User: The target is adenosylhomocysteine nucleosidase from Bacillota.

Target sequence: MKLGIIGAMEIEIELLRDDLELQNTLHKAGMDFYQGILHDKEVVLVRSGIGKVNAAICTQILIDQLNVDQIIFTGVAGAIDTTLEVKDIVISTDLVQHDMDASAFGHREVGEIPELDKVSFAADKNLISLAEDIGEEVTKQEDIQVVTGRILSGDQFIANKNKVKELKETFGGFCTEMEGAAVGQVAYLNDTPFVIIRSISDSADEEADISFDEFVKVAASHSYQIVTRMLDRL

Starting nanobody, numbered sequentially: QVQLVETGGGLVQPGGSLKLSCAASGSSVEKLTWGWYRQAPGKQRELVATMSRKGDTASEDSVKGRFTISRDNAKNTVYLQMNSLKPEDTAVYYCNAFDFFRGGDSYWGQGTQVTVSS

Predicted complex (target, then binder):
């Protein structure tokens, strides 16, 4: 069992890399894939870079060249559900690319991926169940809410309350970020189990850049704690 | 090329104080997002204090009321003032800088040892 662990930014993976017993590093496509042992598990840890294209390239290399069997994405996100606050955790059920819009071509839905005829990409039920069990433990002992639900992705840092309302009305879901649905699409095309774990750093409104700046380190630390507890039980 | 160097660690008695310094080069401290972390023997590295680019600060619950992060822009240095030290504060302390606009890079110092003991 070899596990791929992706974060988009250094802050999203650096605590995991500090814990990693490094055995080898592959440099490819401008990314460093750190191979080694983490919590007694064989892992490949990588910073993909921000956005859907970077995440997709990273995910395909993990599957094809590094032969990972499962993928966890860890990182931060902006809340679109009004019940979520900074530090809260979202575990993905499914992911939608909110900025894919080919609807001008014959009544297709916004978010629908052409030729695949899919709007959402489902995360792995076993990885979700594991993360939910850990979330129940965290909620009992921490001032943190952990929810399981839809995550939206797009190549936009969402920082507008009206856009948040539009996204929620159109797609539903709990949070928005810039990578998860690309990971989901690649994993789907390669029959590879995955889950996305996101900690809320902001509310995707007009104060999002200030909130992100204030809370990104805390949110990344909480996402890290969830992932390490998952590693202990995989 | 941001580089960070921590100083100011040492041995201190319980109830005492220390001030850690993190000297930065390669960027101005006000352009970065800052954190202090610590790692006790056998434990995972944990965040203890943060400072935003605007200078807003917070301390984590484990050290709240005792530790304060600050900066001096003229000296290009970030500080951690540690008061009312306890044996459980014994750890290696690391400063960290995050630069979202420089490709999302994060920078660490080498750490400084703080030991709280009689």
């Amino acid at each position: 069992m070899k596990l791929g662990i992706i974060g988009a930014m250094e802050i999203e993976i650096e605590l995991l890399r500090d814990d990693l017993e490094l055995q080898n590093t592959l440099h490819k496509a401008g990314m460093d894939f750190y191979q080694g042992i983490l919590h007694d598990k064989e892992v490949v840890l990588v910073r993909s870079g921000i956005g859907k294209v970077n995440a997709a390239i990273c995910t395909q290399i993990l599957i094809d060249q590094l032969n990972v069997d499962q993928i966890i994405f860890t990182g931060v996100a902006g809340a679109i559900d009004t019940t979520l606050e900074v530090k809260d955790i979202v575990i993905s059920t499914d992911l939608v690319q909110h900025d894919m819009d080919a609807s001008a071509f014959g009544h297709r839905e916004v978010g629908e991926i052409p030729e695949l005829d899919k709007v959402s990409f489902a995360a792995d039920k076993n990885l979700i169940s594991l993360a939910e069990d850990i979330g129940e433990e965290v909620t009992k002992q921490e001032d943190i809410q952990v929810v399981t639900g839809r995550i939206l992705s797009g190549d936009q840092f969402i920082a507008n309350k009206n856009k948040v309302k539009e996204l929620k009305e159109t797609f539903g879901g709990f949070c928005t970020e810039m990578e998860g649905a690309a990971v989901g699409q690649v994993a789907y095309l390669n029959d590879t189990p995955f889950v996305i774990i996101r900690s809320i750093s902001d509310s995707a409104d007009e104060e999002a850049d200030i909130s992100f700046d204030e809370f990104v380190k805390v949110a990344a630390s909480h996402s890290y704690q969830i992932v390490t507890r998952m590693l202990d039980r995989l | 090329q941001v580089q960070l160097v921590e100083t100011g660690g040492g041995l201190v008695q319980p109830g005492g104080s220390l001030k850690l310094s993190c000297a930065a080069s390669g960027s101005s401290v006000e352009k970065l997002t800052w954190g202090w972390y610590r790692q006790a023997p056998g434990k995972q590295r944990e965040l203890v204090a943060t400072m935003s680019r605007k200078g807003d600060t917070a301390s984590e619950d484990s050290v709240k009321g005792r530790f304060t992060i600050s900066r001096d822009n003229a000296k290009n240095t970030v500080y951690l003032q540690m008061n009312s030290l306890k044996p459980e504060d014994t750890a290696v302390y690391y400063c960290n800088a995050f630069d979202f606009f420089r490709g999302g890079d994060s920078y660490w110092g080498q750490g400084t040892q703080v030991t709280v003991s009689s």

All structures and binding outcomes here are computed, not measured.

The first variant changes the binder's CDR2: D to R at position 56 and A to I at 58. D56 sits near target E214, while A58 has no steady contact. What happens?

Model: Predicted affinity increases greatly, making this the baseline. R56 forms a salt bridge with target E214, and I58 packs against E214 and F215. Replacing repulsion with attraction and adding hydrophobic contact may both help.

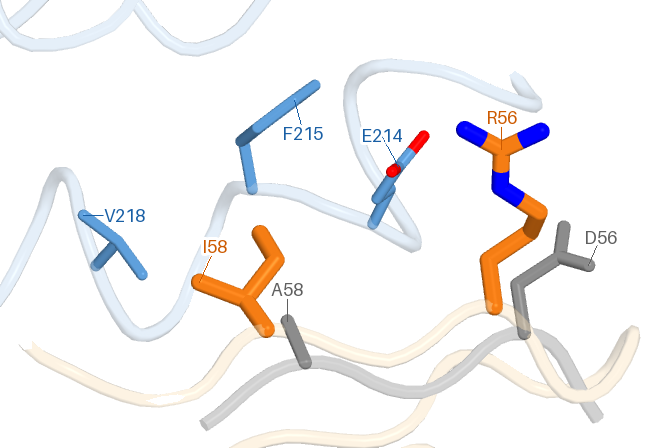
D to R at 56 and A to I at 58 beside target E214, F215 and V218, with old side chains gray, new ones orange and target residues blue. In every panel, a dashed line is a polar contact in that particular model; the discussion ignores those that don't recur across predictions.

User: What about T to D at 33 in CDR1, with F to Y at 100 in CDR3? T33 hydrogen-bonds to target D213, and F100 touches M9 and F212.

Model: The pair is predicted to be very damaging, and no reliable pose emerges. Aspartate might repel target D213, and tyrosine's hydroxyl may suit the nonpolar patch poorly.

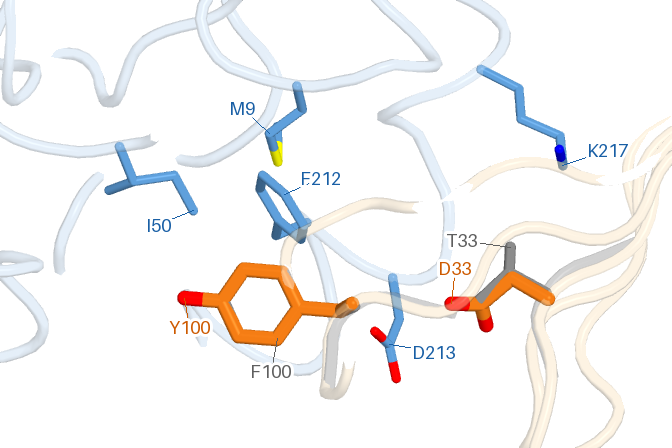
T to D at 33 and F to Y at 100, with target M9, F212 and D213.

User: And F to Y at 101 with R to G at 102, in CDR3? F101 lacks steady contacts, and R102 grazes target R47.

Model: This comes out ahead in the prediction and becomes the baseline. Y101 hydrogen-bonds to target D209, while G102 makes no steady contact. The added bond could help, as could removing a positive charge near R47.

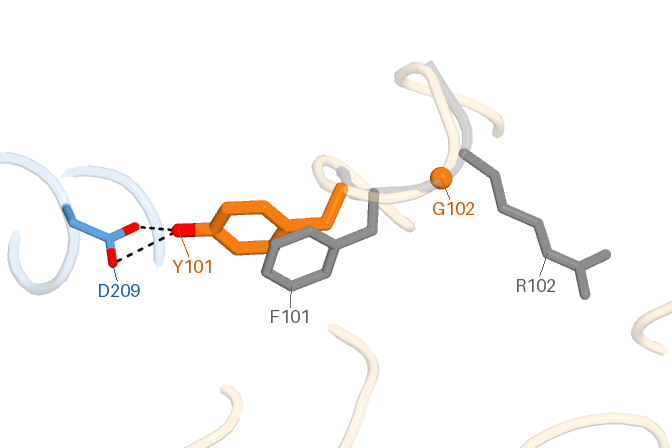
F to Y at 101 and R to G at 102, with target D209.

User: Next is W to M at 34, K to D at 54 and F to L at 100. W34 brushes target K217, K54 brushes I210 and D213, and F100 contacts M9 and F212.

Model: The combination is predicted to be advantageous and is the new baseline. M34 still brushes target K217, D54 sits near the like-charged D213, and L100 keeps only F212. Binder Y37 gains contact with K217, but Y101 loses its hydrogen bond. These contacts do not readily explain the gain.

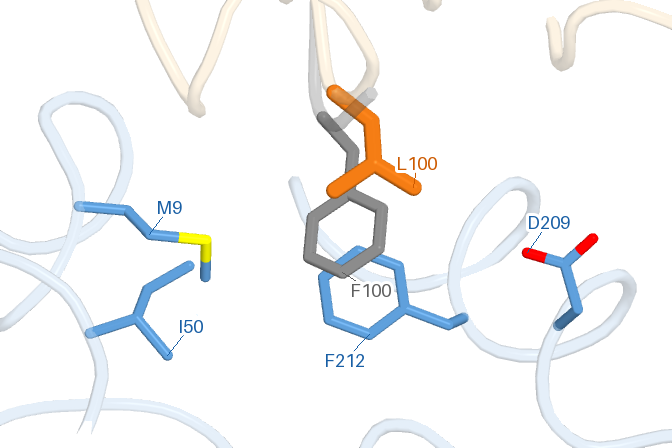
F to L at 100, with target M9, D209 and F212.

User: How about F to L at 98 and S to G at 106, in CDR3? F98 packs against target M9, I11, F212 and V216; S106 touches E10 and hydrogen-bonds to E14.

Model: Predicted affinity decreases. L98 retains only target I11, G106 scarcely reaches either glutamate, and binder G104 loses its backbone bond to E10. Both smaller residues probably leave useful space unfilled.

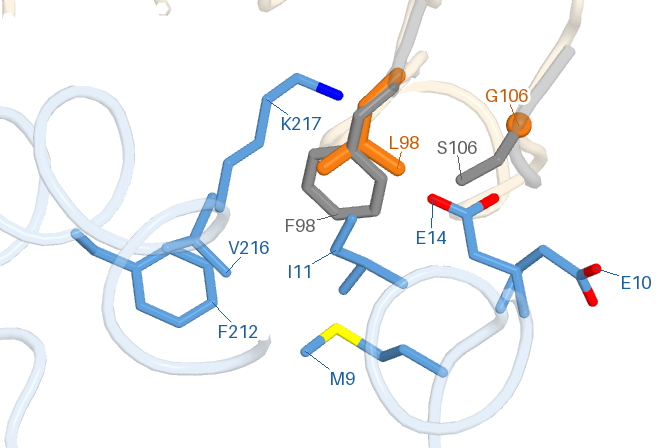
F to L at 98 and S to G at 106, with target M9, E10, I11, E14, F212 and V216.

User: Take T to A at 33 and I to V at 58. T33 bonds to target D213 and touches K217; I58 now contacts E214, F215 and V218.

Model: This falls far behind the baseline in the prediction. A33 makes a backbone hydrogen bond with target K217 but none with D213, and V58 loses E214. The missing hydroxyl or the shorter side chain could be responsible.

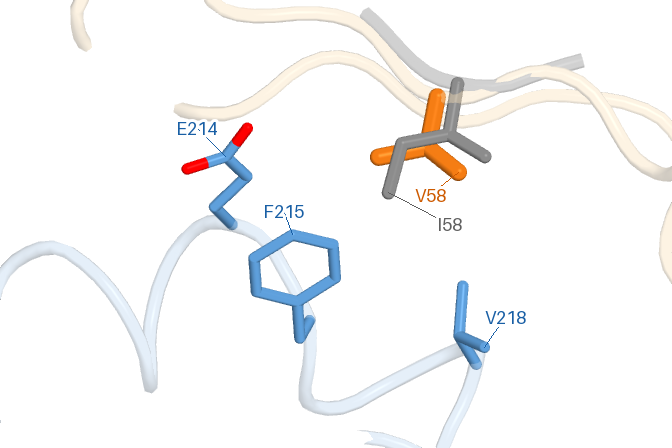
I to V at 58, with target E214, F215 and V218.

User: What if I to V at 58 accompanies S to D at 106, replacing the serine bonded to target E14?

Model: That is expected to reduce affinity sharply. V58 again loses target E214, and D106 puts negative charge beside E10 and E14. Repulsion is plausible, but valine is never tested alone, so their shares are unclear.

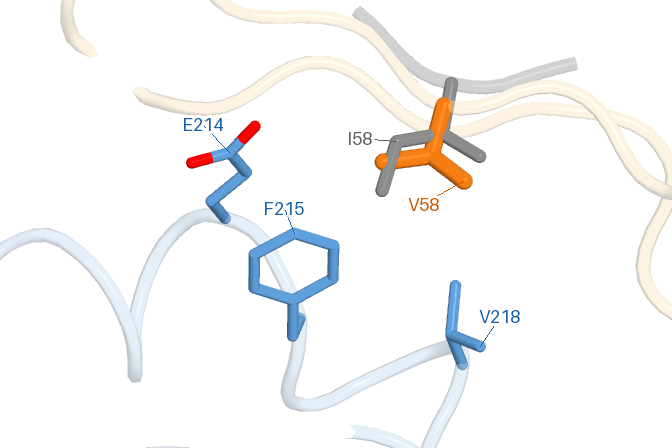
I to V at 58, with target E214, F215 and V218.

User: Consider I to M at 58, L to F at 100 and S to R at 106. The old residues touch target E214, F215 and V218; F212; and E10 and E14, respectively.

Model: Predicted affinity drops steeply, with no dependable pose. Arginine complements the glutamates in charge but may be too large, though the other edits could contribute.

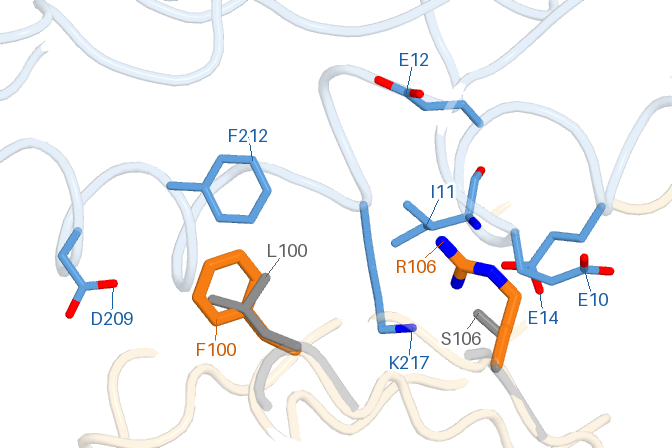
S to R at 106 and L to F at 100, overlaid on the earlier pose, with target E10, E14 and F212.

User: And A to K at 97 in CDR3, with L to V at 100? A97 grazes target K217, and L100 rests against F212.

Model: These edits are predicted to be highly damaging. Both positions keep their contacts, but binder Y37 loses target K217 and N96 loses a hydrogen bond to E14. Lysine may disturb the loop, although the cause is uncertain.

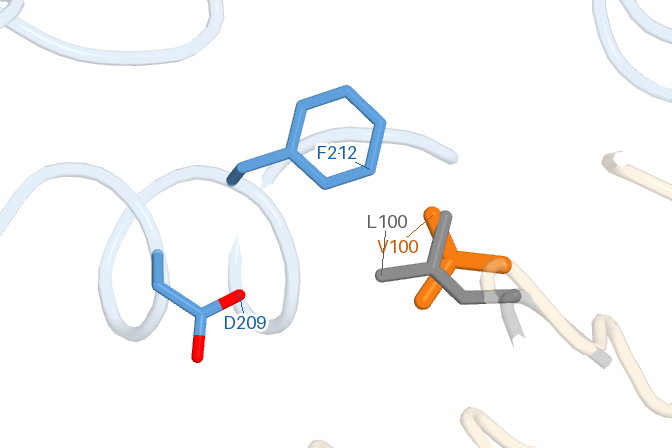
L to V at 100, with target D209 and F212.

User: What of T to P at 33 and S to K at 106, whose old residues hydrogen-bond to target D213 and E14?

Model: The variant comes out far behind in the prediction and lacks a credible pose. Both hydroxyls disappear; proline may also distort CDR1, and lysine may crowd the interface.

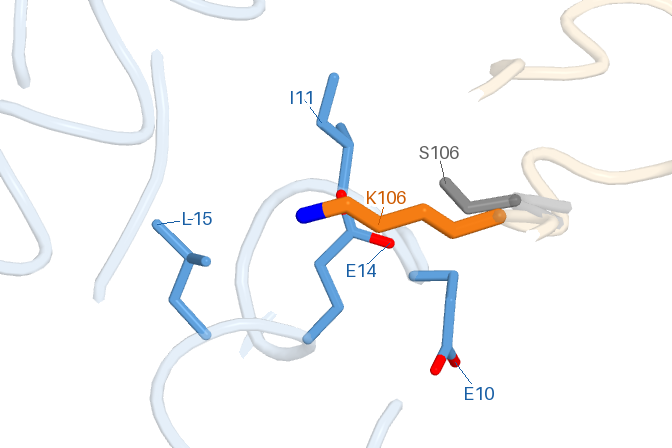
S to K at 106, overlaid on the earlier pose, with target E10, I11, E14 and L15.

User: How about S to W at 52 in CDR2 and Y to D at 101? S52 lies against target D213 and E214, while Y101 now only skims D209.

Model: A large loss of affinity is predicted, and the pose is unresolved. Tryptophan may not fit serine's space, and aspartate could repel target D209.

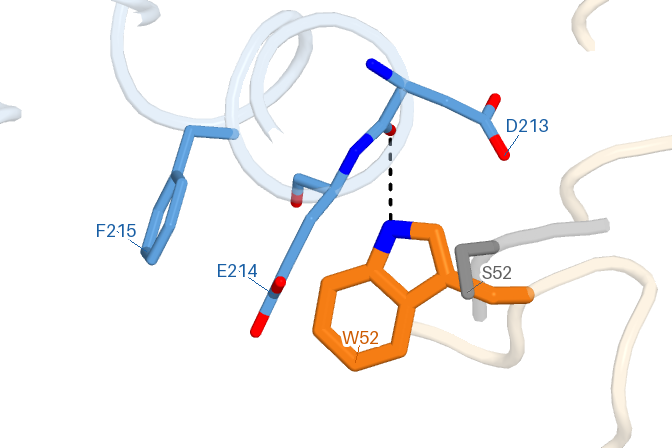
S to W at 52, with target D213, E214 and F215.

User: Next, G to K at 104 and D to R at 105, in CDR3. G104 bonds backbone to backbone with target E10, and D105 forms a salt bridge with R47.

Model: Predicted affinity decreases greatly. K104 contacts target M9 and I50 instead, R105 has no steady partner, and binder G103 loses its backbone bond to R47. Added bulk and reversed charge probably dislodge this turn.

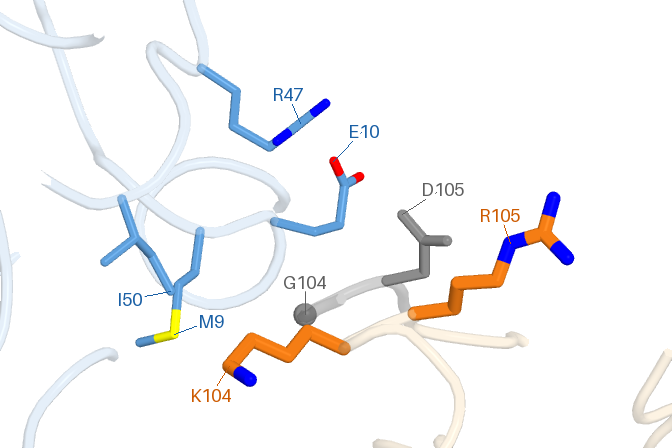
G to K at 104 and D to R at 105, with target M9, E10, R47 and I50.

User: And A to Y at 97 with D to Y at 105? A97 lightly touches target K217, and D105 pairs with R47.

Model: This is expected to reduce affinity severely. Y97 adds no contact, and Y105 only brushes target E10 and R47. Binder G103 and W108 lose hydrogen bonds to R47 and E14. Both replacements of D105 remove its salt bridge, suggesting that it matters.

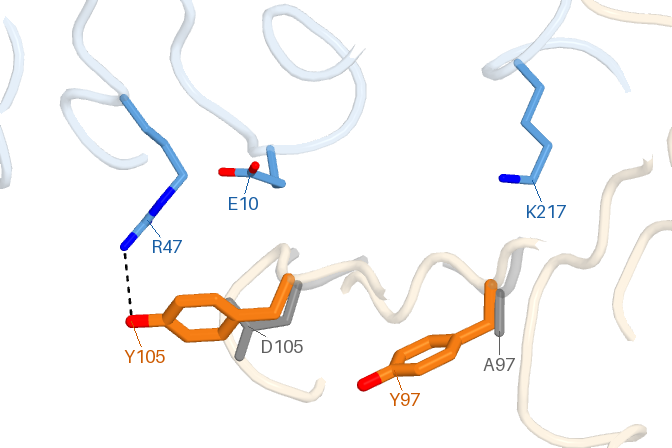
A to Y at 97 and D to Y at 105, with target E10, R47 and K217.

User: What about T to E at 50 in CDR2 and F to A at 98? T50 touches target K217, and F98 fills the patch around I11 and F212.

Model: The prediction puts this far behind. E50 packs against target F215 and K217 and bonds to the backbone of K217 and V218, but A98 makes only glancing contacts. As with leucine, losing the aromatic ring probably costs hydrophobic packing.

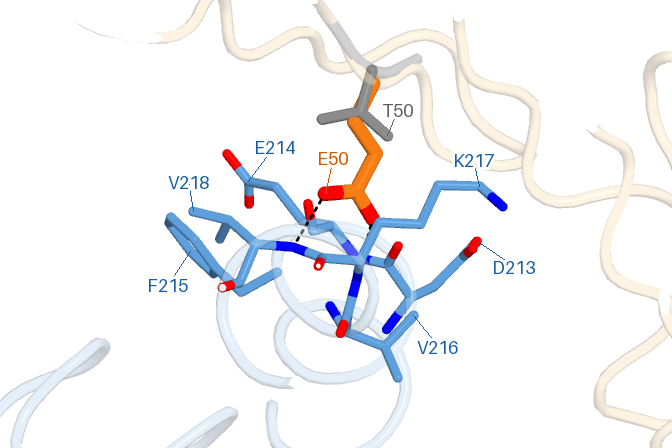
T to E at 50, with target F215, K217 and V218.

User: Which design is best overall, and what does this target want?

Model: The best carries M34, D54, R56, I58, L100, Y101 and G102, and its predicted affinity is far above the start's.

Final sequence: QVQLVETGGGLVQPGGSLKLSCAASGSSVEKLTMGWYRQAPGKQRELVATMSRDGRTISEDSVKGRFTISRDNAKNTVYLQMNSLKPEDTAVYYCNAFDLYGGGDSYWGQGTQVTVSS

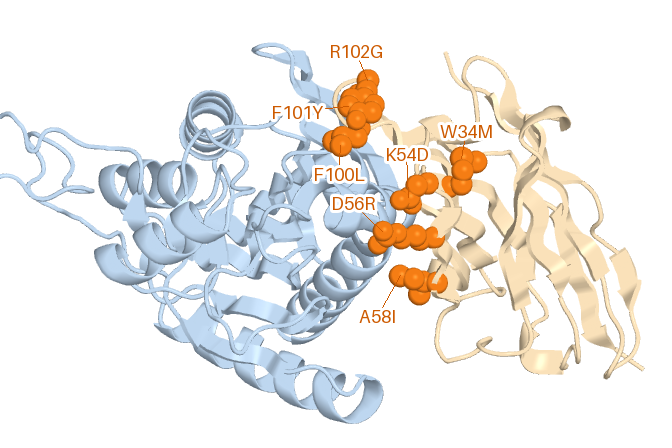
The final complex, with the target pale blue, the binder pale orange and changed side chains as orange spheres.

Since edits always come in groups, individual preferences are inferred. The predictions favor hydrophobic binder residues: F98 against target M9, I11, F212 and V216, L100 against F212, and I58 against F215 and V218. They favor complementary charges, with binder R56 at target E214 and D105 at R47, alongside the unedited R53 at D213 and R45 at D18. Small hydroxyl-bearing residues suit binder positions 33 and 106, which bond to target D213 and E14, and glycine suits the close backbone approach at 104.

They argue against shrinking binder F98 or I58, enlarging S52, A97 or G104, removing the charge at 105, and placing either charge at 106.